# Changing an antibody Fv against a DUF3572 family protein

The target was a DUF3572 family protein from Phaeovulum, possibly a single domain of it.

Target sequence: MRIGQDTAEDLAASATIWLAGDPEIAGGFLSATGLAPEDLAQVAGDRGFLLAVLDYLLQRDDWVLAFARDQGIDPALPMLARQVLAGRAGMNWT

Starting Fv, with each chain numbered sequentially: VH: EVQLVESGGGLVQPGGSLRLSCAASGFTISGSSMHWVRQAPGKGLEWVASIFLPWGTKSYADSVKGRFTISADTSKNTAYLQMNSLRAEDTAVYYCARENHSGYRYKYTNRLDYWGQGTLVTVSS VL: DIQMTQSPSSLSASVGDRVTITCRASQSIKNRLAWYQQKPGSAPSLLIYSASTLQSGVPSRFSGSRSGTDFTLTISSLQPEDFATYYCQQSTLLGPWTFGQGTKVEIK

This is the structural model for those sequences.
Amino acid sequence: MRIGQDTAEDLAASATIWLAGDPEIAGGFLSATGLAPEDLAQVAGDRGFLLAVLDYLLQRDDWVLAFARDQGIDPALPMLARQVLAGRAGMNWT
Amino acid sequence: EVQLVESGGGLVQPGGSLRLSCAASGFTISGSSMHWVRQAPGKGLEWVASIFLPWGTKSYADSVKGRFTISADTSKNTAYLQMNSLRAEDTAVYYCARENHSGYRYKYTNRLDYWGQGTLVTVSS
Amino acid sequence: DIQMTQSPSSLSASVGDRVTITCRASQSIKNRLAWYQQKPGSAPSLLIYSASTLQSGVPSRFSGSRSGTDFTLTISSLQPEDFATYYCQQSTLLGPWTFGQGTKVEIK
């Protein structure tokens, strides 16, 4: 299965909205990244931010399954999106 | 049915202040983003501010930064725009609009699907 | 900041005409573009989002497309109720957002 850069970014943005809707998940993300809510508008949508969102989501299989169910998507897509946003750095980009 | 009703517009002198309200019904704002968009007489639309309610994250157009503050009271299902240090160029109809997040947690969307009818702010000596 | 340049600023057309309005972004905005219609004395209403997706209830004569940073709104056969001003709008995940300056479609 292959997705484009635009689709991967949209998926990560959807994951941002998803995790923000649960106070415990949202709080854990902000704590883990050190981001404050007042700073998010400056970085939201940046590749680094979107990667951090997907990395956080992917720490828990139950979160990935819940997100995929809520979005009506294949549960494999969050990891694929993460790989697309990170690129094939170990193969091509470092 | 989704409705947005703006209020608080009026005539104010330069340097004055106003607070606009946007009362929402037919949905709960707490999982949404709320926006203010203005339109000067005979001119186009200008995005002014937004608030992403789940985190309280606020964003402003450069033309209003430092003078305007967006806020919300989820217990009243109402968004606000506090406008300070008003200038003649702030004269406009101010619209409130909803950014649709489709079930609040499930889909990223970046569109304004419901708009209020607007409230007129006139800044004049 | 991202600027949206809309063209033309106005146009005259007859009922039945094919109308095309363009919007150019100053940098890549992917598909994060919406089109709005505004009739005199009314609030804007959403036509198209994600560059090409019709909002529910919007007639199929409206369509949107993207080529790179160029976006197009097309009305395949102009109707009397389509005489209005049209705006494109780019968005970000949490802000800021930007409108184009608008295109007024007038009766010839």

All structures and effects on binding described here came from a prediction model and are plausible estimates, not measurements.

## Heavy Y106R and light L93I

Heavy Tyr106 grazed target Ser14 and Gln71, while light Leu93 rested against target Ala13, Thr16, Ile17 and Ala44. Replacing both was predicted to weaken binding greatly. Heavy Arg106 reached target Trp18 and hydrogen-bonded to the backbone of Gly21, but light Ile93 lost target Ile17. Isoleucine branches closer to the backbone than leucine and may have fitted poorly, though either change could have been responsible.

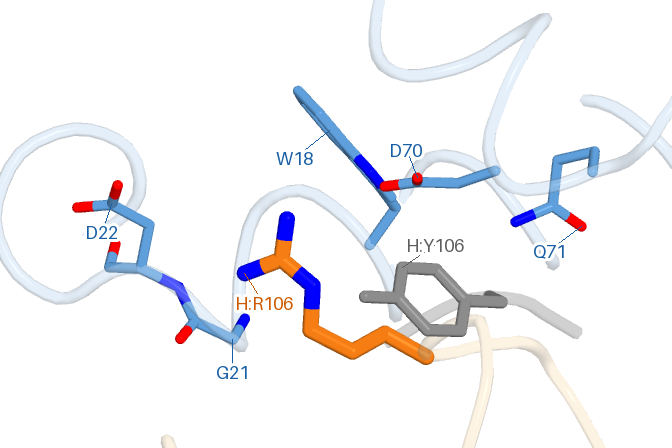
Heavy Y106R near target Trp18, Gly21 and Gln71, with the old side chain gray, the new one orange and target residues blue. Throughout, dashed lines are the polar contacts of just the one model drawn; the description keeps to bonds found in a majority of the models.

## Heavy P54F and light L94Y

Heavy Pro54 lay against target Ala20, and light Leu94 against target Leu40 and Ala44. This variant was expected to reduce affinity sharply. The model could not place it reliably, so new contacts were unknown. Aromatic rings may have been too bulky for these close hydrophobic contacts.

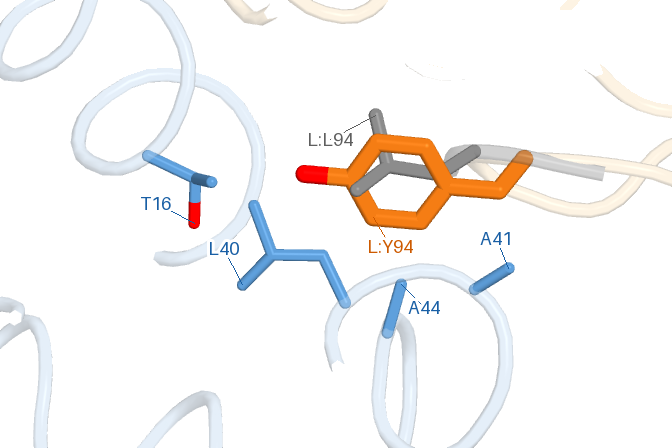
Light L94Y near target Thr16, Leu40, Ala41 and Ala44.

## Heavy T57V/R105F/Y106N

Heavy Thr57 hydrogen-bonded to the backbone of target Pro37 and touched Leu40 and Ala41. Heavy Arg105 and Tyr106 both skimmed target Gln71, the latter also Ser14. Together the changes were predicted to be harmless, but brought no gain, so the incumbent stayed.

Heavy Val57 touched the same residues without the hydrogen bond, and heavy Asn106 made no lasting contact. Heavy Phe105 settled against target Thr7, Leu11, Ile73 and Leu77, its backbone bonding to Gln71. New hydrophobic burial may have offset the losses.

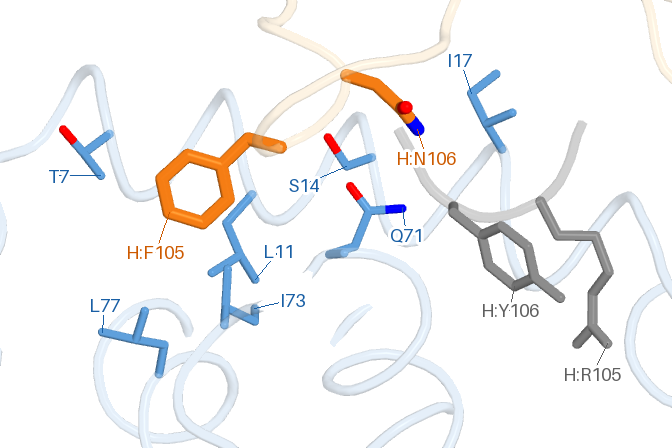
Heavy R105F/Y106N near target Leu11, Gln71, Ile73 and Leu77, with the old binder laid onto the new pose.

## Heavy Y106T/Y108H and light N31Y

Heavy Tyr108 covered target Ala13 and Ile17, heavy Tyr106 was peripheral, and light Asn31 had no stable partner. The variant underperformed in silico.

Light Tyr31 met target Asp6 and hydrogen-bonded to Asp10, and heavy Tyr104 gained contacts. However, heavy His108 shifted to target Asp10 and Ala13, leaving Ile17; heavy Thr106 was disengaged, and heavy Thr57 lost its hydrogen bond. Poorer coverage of target Ile17 may have outweighed the additions.

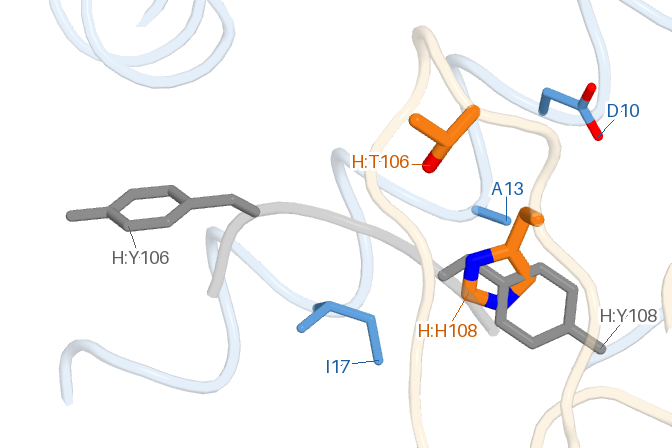
Heavy Y106T/Y108H near target Asp10, Ala13 and Ile17, with the old binder laid onto the new pose.

## Heavy Y108F and light L93I/L94I

Heavy Tyr108 and light Leu93 shared target Ala13 and Ile17, and light Leu94 touched target Leu40 and Ala44. With all three replaced, the Fv was predicted to bind far more weakly. No dependable pose emerged. Since the side chains remained hydrophobic, exact shape or the tyrosine hydroxyl probably mattered.

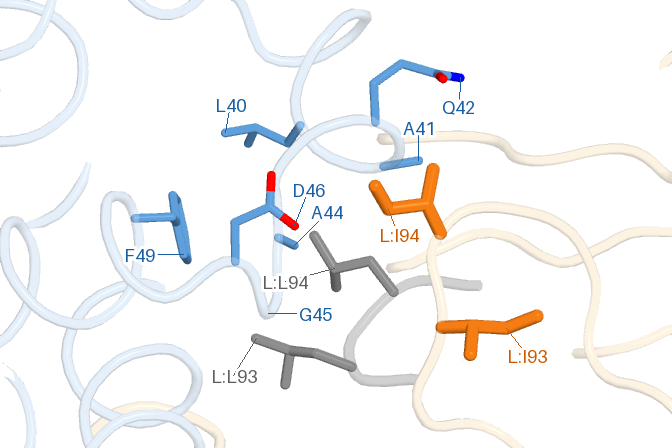
Light L93I/L94I near target Leu40, Ala44 and Phe49, with the variant laid onto the earlier pose.

## Heavy K58R/Y106D/Y108H

Heavy Lys58 brushed target Ala41, heavy Tyr106 brushed target Ser14 and Gln71, and heavy Tyr108 leaned on target Ala13 and Ile17. The combination was predicted to be harmful. Heavy Arg58 remained marginal, Asp106 found no partner, and His108 touched only target Ser14. Again, the smaller, more polar histidine seemed a poor substitute over target Ile17.

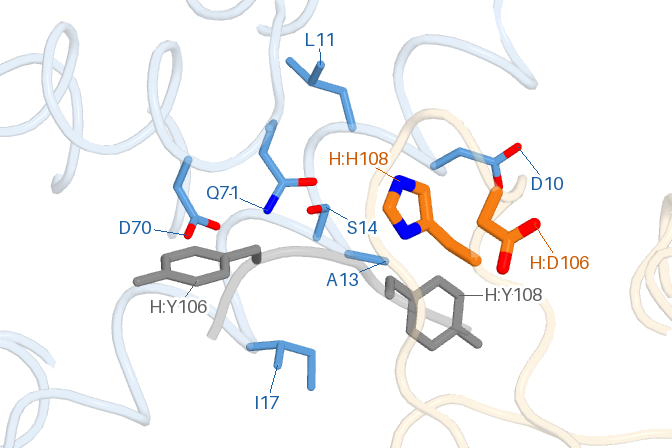
Heavy Y106D/Y108H near target Ala13, Ser14, Ile17 and Gln71.

## Heavy H101D and light K30I

Heavy His101 contacted target Ile17, while light Lys30 touched target Asp6 and formed a salt bridge with Glu9. A large loss of affinity was expected from this pair. Its placement was uncertain, but chemistry suggested two costs: isoleucine cannot form a salt bridge, and aspartate would bring charge beside a hydrophobic residue.

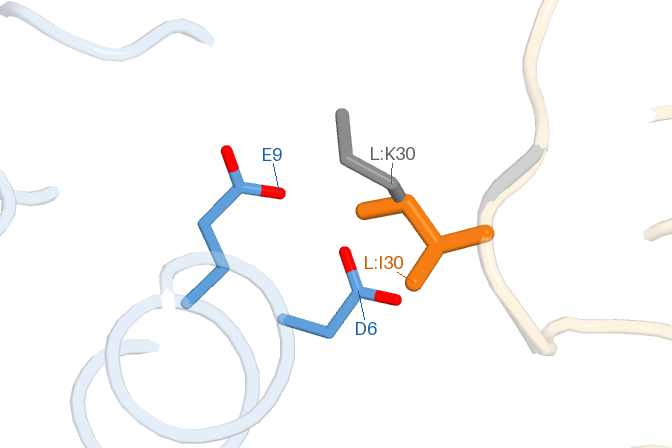
Light K30I near target Asp6 and Glu9, with the variant laid onto the earlier pose.

## Heavy F52Y/P54M/R105F

Heavy Phe52 sat against target Ile17 and Ala20, heavy Pro54 against target Ala20, and heavy Arg105 just reached target Gln71. These changes were predicted to weaken binding. Heavy Tyr52 lost steady contact, Met54 took over target Ile17 and Ala20, and heavy Phe105 touched only target Ile73. The added hydroxyl or the longer methionine may have displaced the ring at heavy position 52.

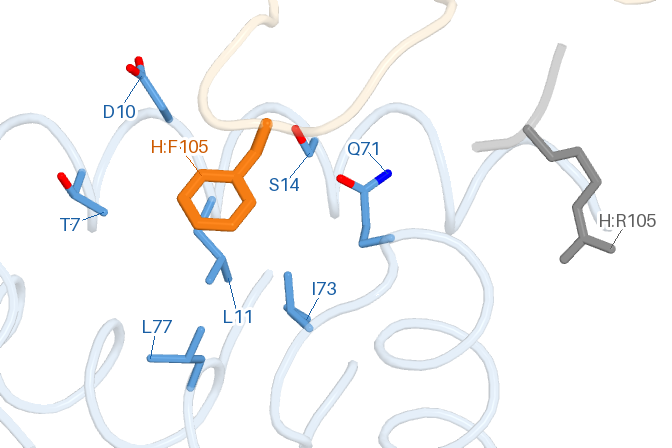
Heavy R105F near target Leu11, Gln71 and Ile73, with the old binder laid onto the new pose.

## Heavy F52W/R105H and light L93F

Heavy Phe52 and light Leu93 both contacted target Ile17, whereas heavy Arg105 lay at the edge by target Gln71. In silico, the variant underperformed badly. It had no trustworthy pose, although enlarging both neighbors of target Ile17 could plausibly have crowded the interface.

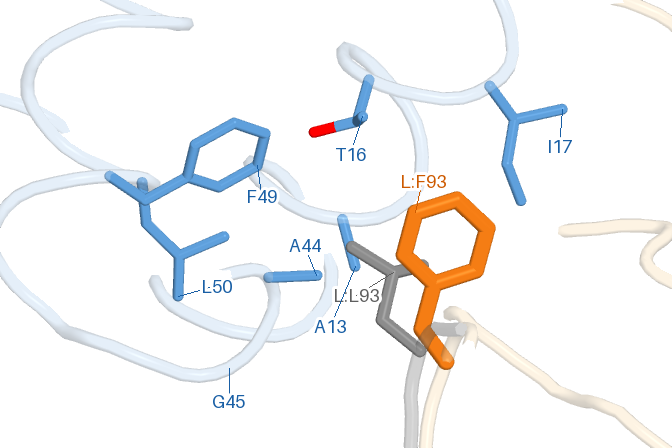
Light L93F near target Ala13, Thr16, Ile17 and Ala44.

## Heavy T57L/Y106H and light K30R

Heavy Thr57 bonded to the backbone of target Pro37, heavy Tyr106 made only glancing contacts, and light Lys30 paired with target Glu9. The predicted effect was very harmful, and the model settled on no clear arrangement. Leucine may have been too large at heavy position 57, or arginine may have preserved the charge without the fit.

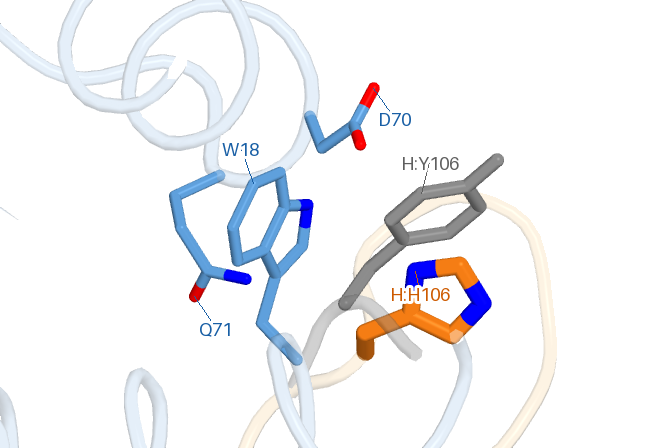
Heavy Y106H near target Trp18, Asp70 and Gln71.

## Heavy R105Y/Y108P

Heavy Arg105 scarcely met target Gln71, while heavy Tyr108 lay over target Ala13 and Ile17. Much weaker binding was predicted for this variant, whose position could not be established. Proline removed the aromatic ring and restricts backbone geometry, so it may have distorted CDR-H3.

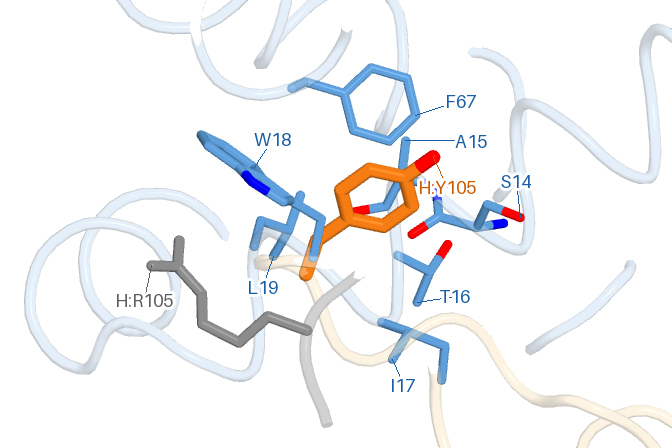
Heavy R105Y near target Ser14, Ile17 and Trp18, with the variant laid onto the earlier pose.

## Heavy S59M/K107H

Heavy Ser59 and Lys107 lightly touched target Ala41 and Ser14, respectively. Changing them was expected to reduce affinity. Heavy Met59 pressed against target Ala41, heavy His107 skirted target Thr7 and Asp10, and heavy Arg105 bonded to the backbone of target Gly72. Heavy Thr57 lost target Leu40, but this mixed exchange did not clearly explain the result.

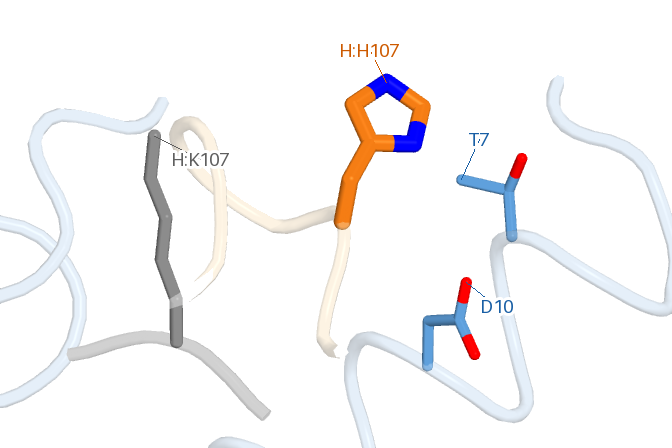
Heavy K107H near target Thr7 and Asp10, with the old binder laid onto the new pose.

## Heavy P54I/T57S and light K30P

Heavy Pro54 touched target Ala20; heavy Thr57 met target Pro37, Leu40 and Ala41; and light Lys30 engaged target Asp6 and Glu9. The variant was predicted to bind much more weakly, with no reliable pose to inspect. Losing the salt bridge was one likely cost, and removing one proline while adding another may have reshaped both loops.

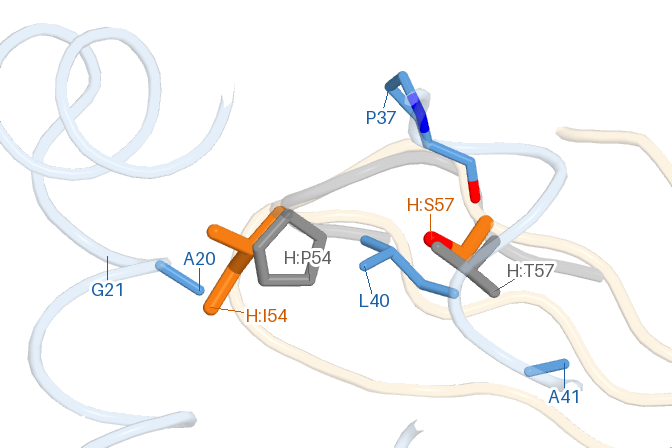
Heavy P54I/T57S near target Ala20, Pro37 and Leu40, with the variant laid onto the earlier pose.

## Heavy Y106R/K107Y/Y108S

Heavy Tyr106 and Lys107 both grazed target Ser14, next to heavy Tyr108 on target Ala13 and Ile17. This rewritten stretch of CDR-H3 underperformed in silico. Heavy Tyr107 gained target Thr7, Asp10, Leu11 and Ile73, but heavy Arg106 and Ser108 made only faint contacts. A tyrosine one position earlier apparently could not compensate for the ring lost from target Ile17.

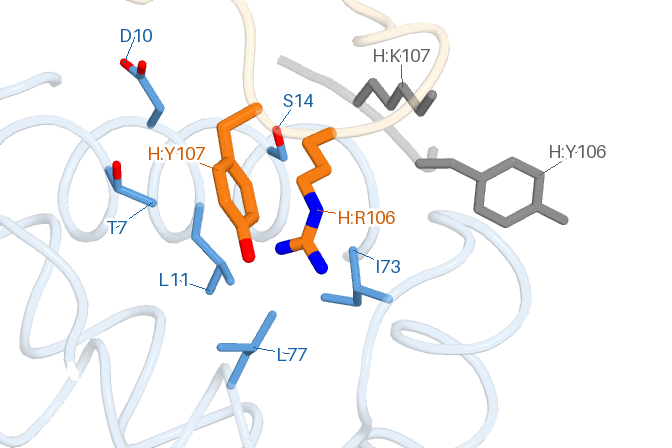
Heavy Y106R/K107Y near target Asp10, Leu11 and Ile73, with the old binder laid onto the new pose.

## Heavy K107Q and light R32Y

Heavy Lys107 had a marginal contact with target Ser14, as did light Arg32 with target Glu9. The pair was predicted to strengthen binding, and the variant became the incumbent.

The backbone of heavy Gln107 hydrogen-bonded to target Ser14, light Tyr32 hydrogen-bonded to target Asp10, and light Leu93 gained target Gly45. Exchanging loosely engaged charges for defined hydrogen bonds probably helped, though neither change was tested alone.

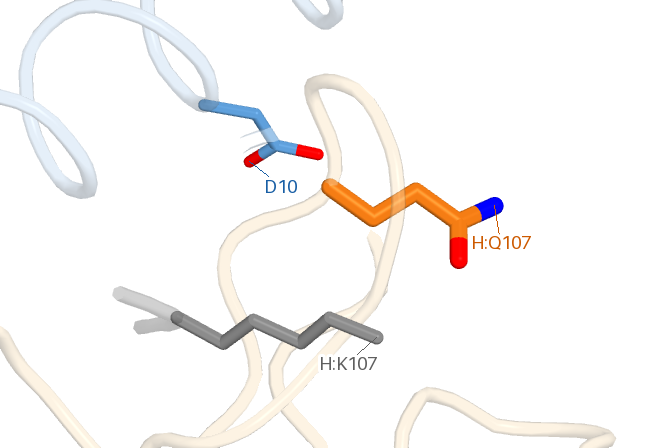
Heavy K107Q near target Asp10, with the old binder laid onto the new pose.

## Heavy T57A/Y104H

In the new incumbent, heavy Thr57 still bonded to the backbone of target Pro37 and touched Leu40 and Ala41, while heavy Tyr104 had no consistent partner. These changes were expected to enhance affinity and were carried forward.

Heavy Ala57 kept only target Leu40, heavy His104 brushed target Gln71, and heavy Tyr106 traded target Leu11 for Leu77. The contacts did not explain the gain, but suggested that the threonine's hydrogen bond was dispensable.

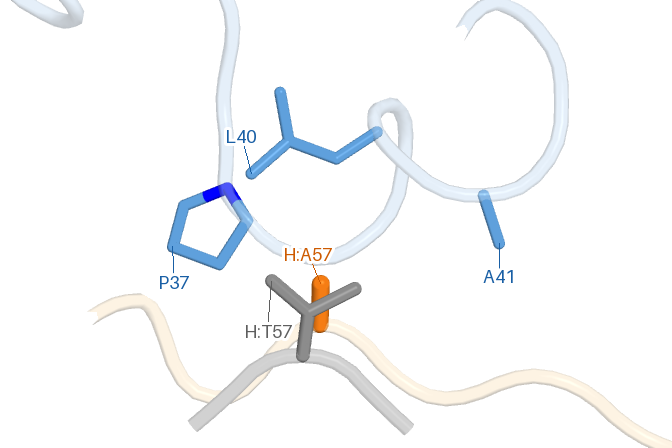
Heavy T57A near target Pro37, Leu40 and Ala41.

## Heavy S32Y/H101Y/S102G

Heavy His101 rested on target Ile17, while heavy Ser32 and Ser102 made no persistent contact. This variant outperformed the incumbent in silico and replaced it.

Heavy Tyr101 retained target Ile17, and heavy Tyr32 and Gly102 stayed unengaged. Target Asp10 gained a salt bridge from light Lys30 and a hydrogen bond from the backbone of heavy Tyr108. Heavy Arg105 reached target Gly72, while heavy Tyr106 left target Thr7. The larger ring may have covered target Ile17 better, or glycine may have let the loop settle.

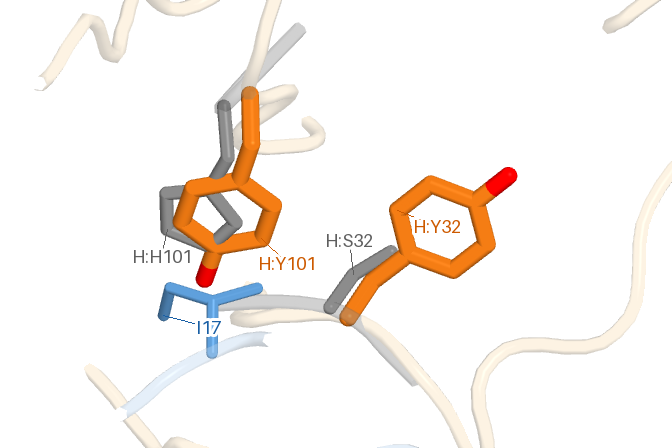
Heavy S32Y/H101Y, with target Ile17 drawn.

## The final design

The best design carried heavy S32Y/T57A/H101Y/S102G/Y104H/K107Q and light R32Y. It was predicted to bind far more tightly than the start, with a confidently modelled interface.

Final sequence: VH: EVQLVESGGGLVQPGGSLRLSCAASGFTISGYSMHWVRQAPGKGLEWVASIFLPWGAKSYADSVKGRFTISADTSKNTAYLQMNSLRAEDTAVYYCARENYGGHRYQYTNRLDYWGQGTLVTVSS VL: DIQMTQSPSSLSASVGDRVTITCRASQSIKNYLAWYQQKPGSAPSLLIYSASTLQSGVPSRFSGSRSGTDFTLTISSLQPEDFATYYCQQSTLLGPWTFGQGTKVEIK

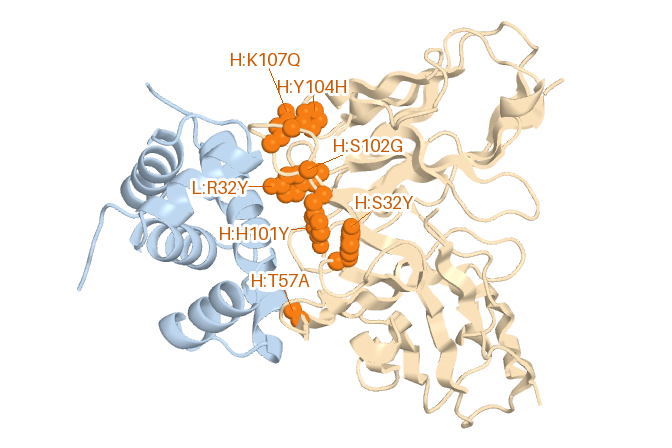
The final complex, with the target pale blue, the binder pale orange and the changed side chains as orange spheres.

## What this target wants

The predictions favored closely fitted hydrophobic side chains along the target helix bearing Ala13, Thr16, Ile17 and Ala20, supplied by heavy Phe52, Pro54, Tyr101 and Tyr108 and light Leu93. Heavy Trp55, never varied, spanned target Thr16, Ala20, Ala26, Phe29, Leu30 and Leu40. Small heavy Ala57 sufficed beside target Leu40, and light Leu94 covered target Ala44.

At the acidic patch of target Asp6, Glu9 and Asp10, the model favored lysine at light position 30 and a hydrogen-bonding tyrosine at light 32. Heavy His104 and Arg105 held target Gln71 through their backbones, while the ring of heavy Tyr106 met target Ile73 and Leu77.

The predictions argued against replacing heavy Phe52, Pro54 or Tyr108, or light Lys30, Leu93 or Leu94, even conservatively. Every variant that did so fared worse, although each contained other changes too. Gains came mostly from revising loosely engaged positions while preserving that core, and new contacts elsewhere did not appear to make up for disturbing it.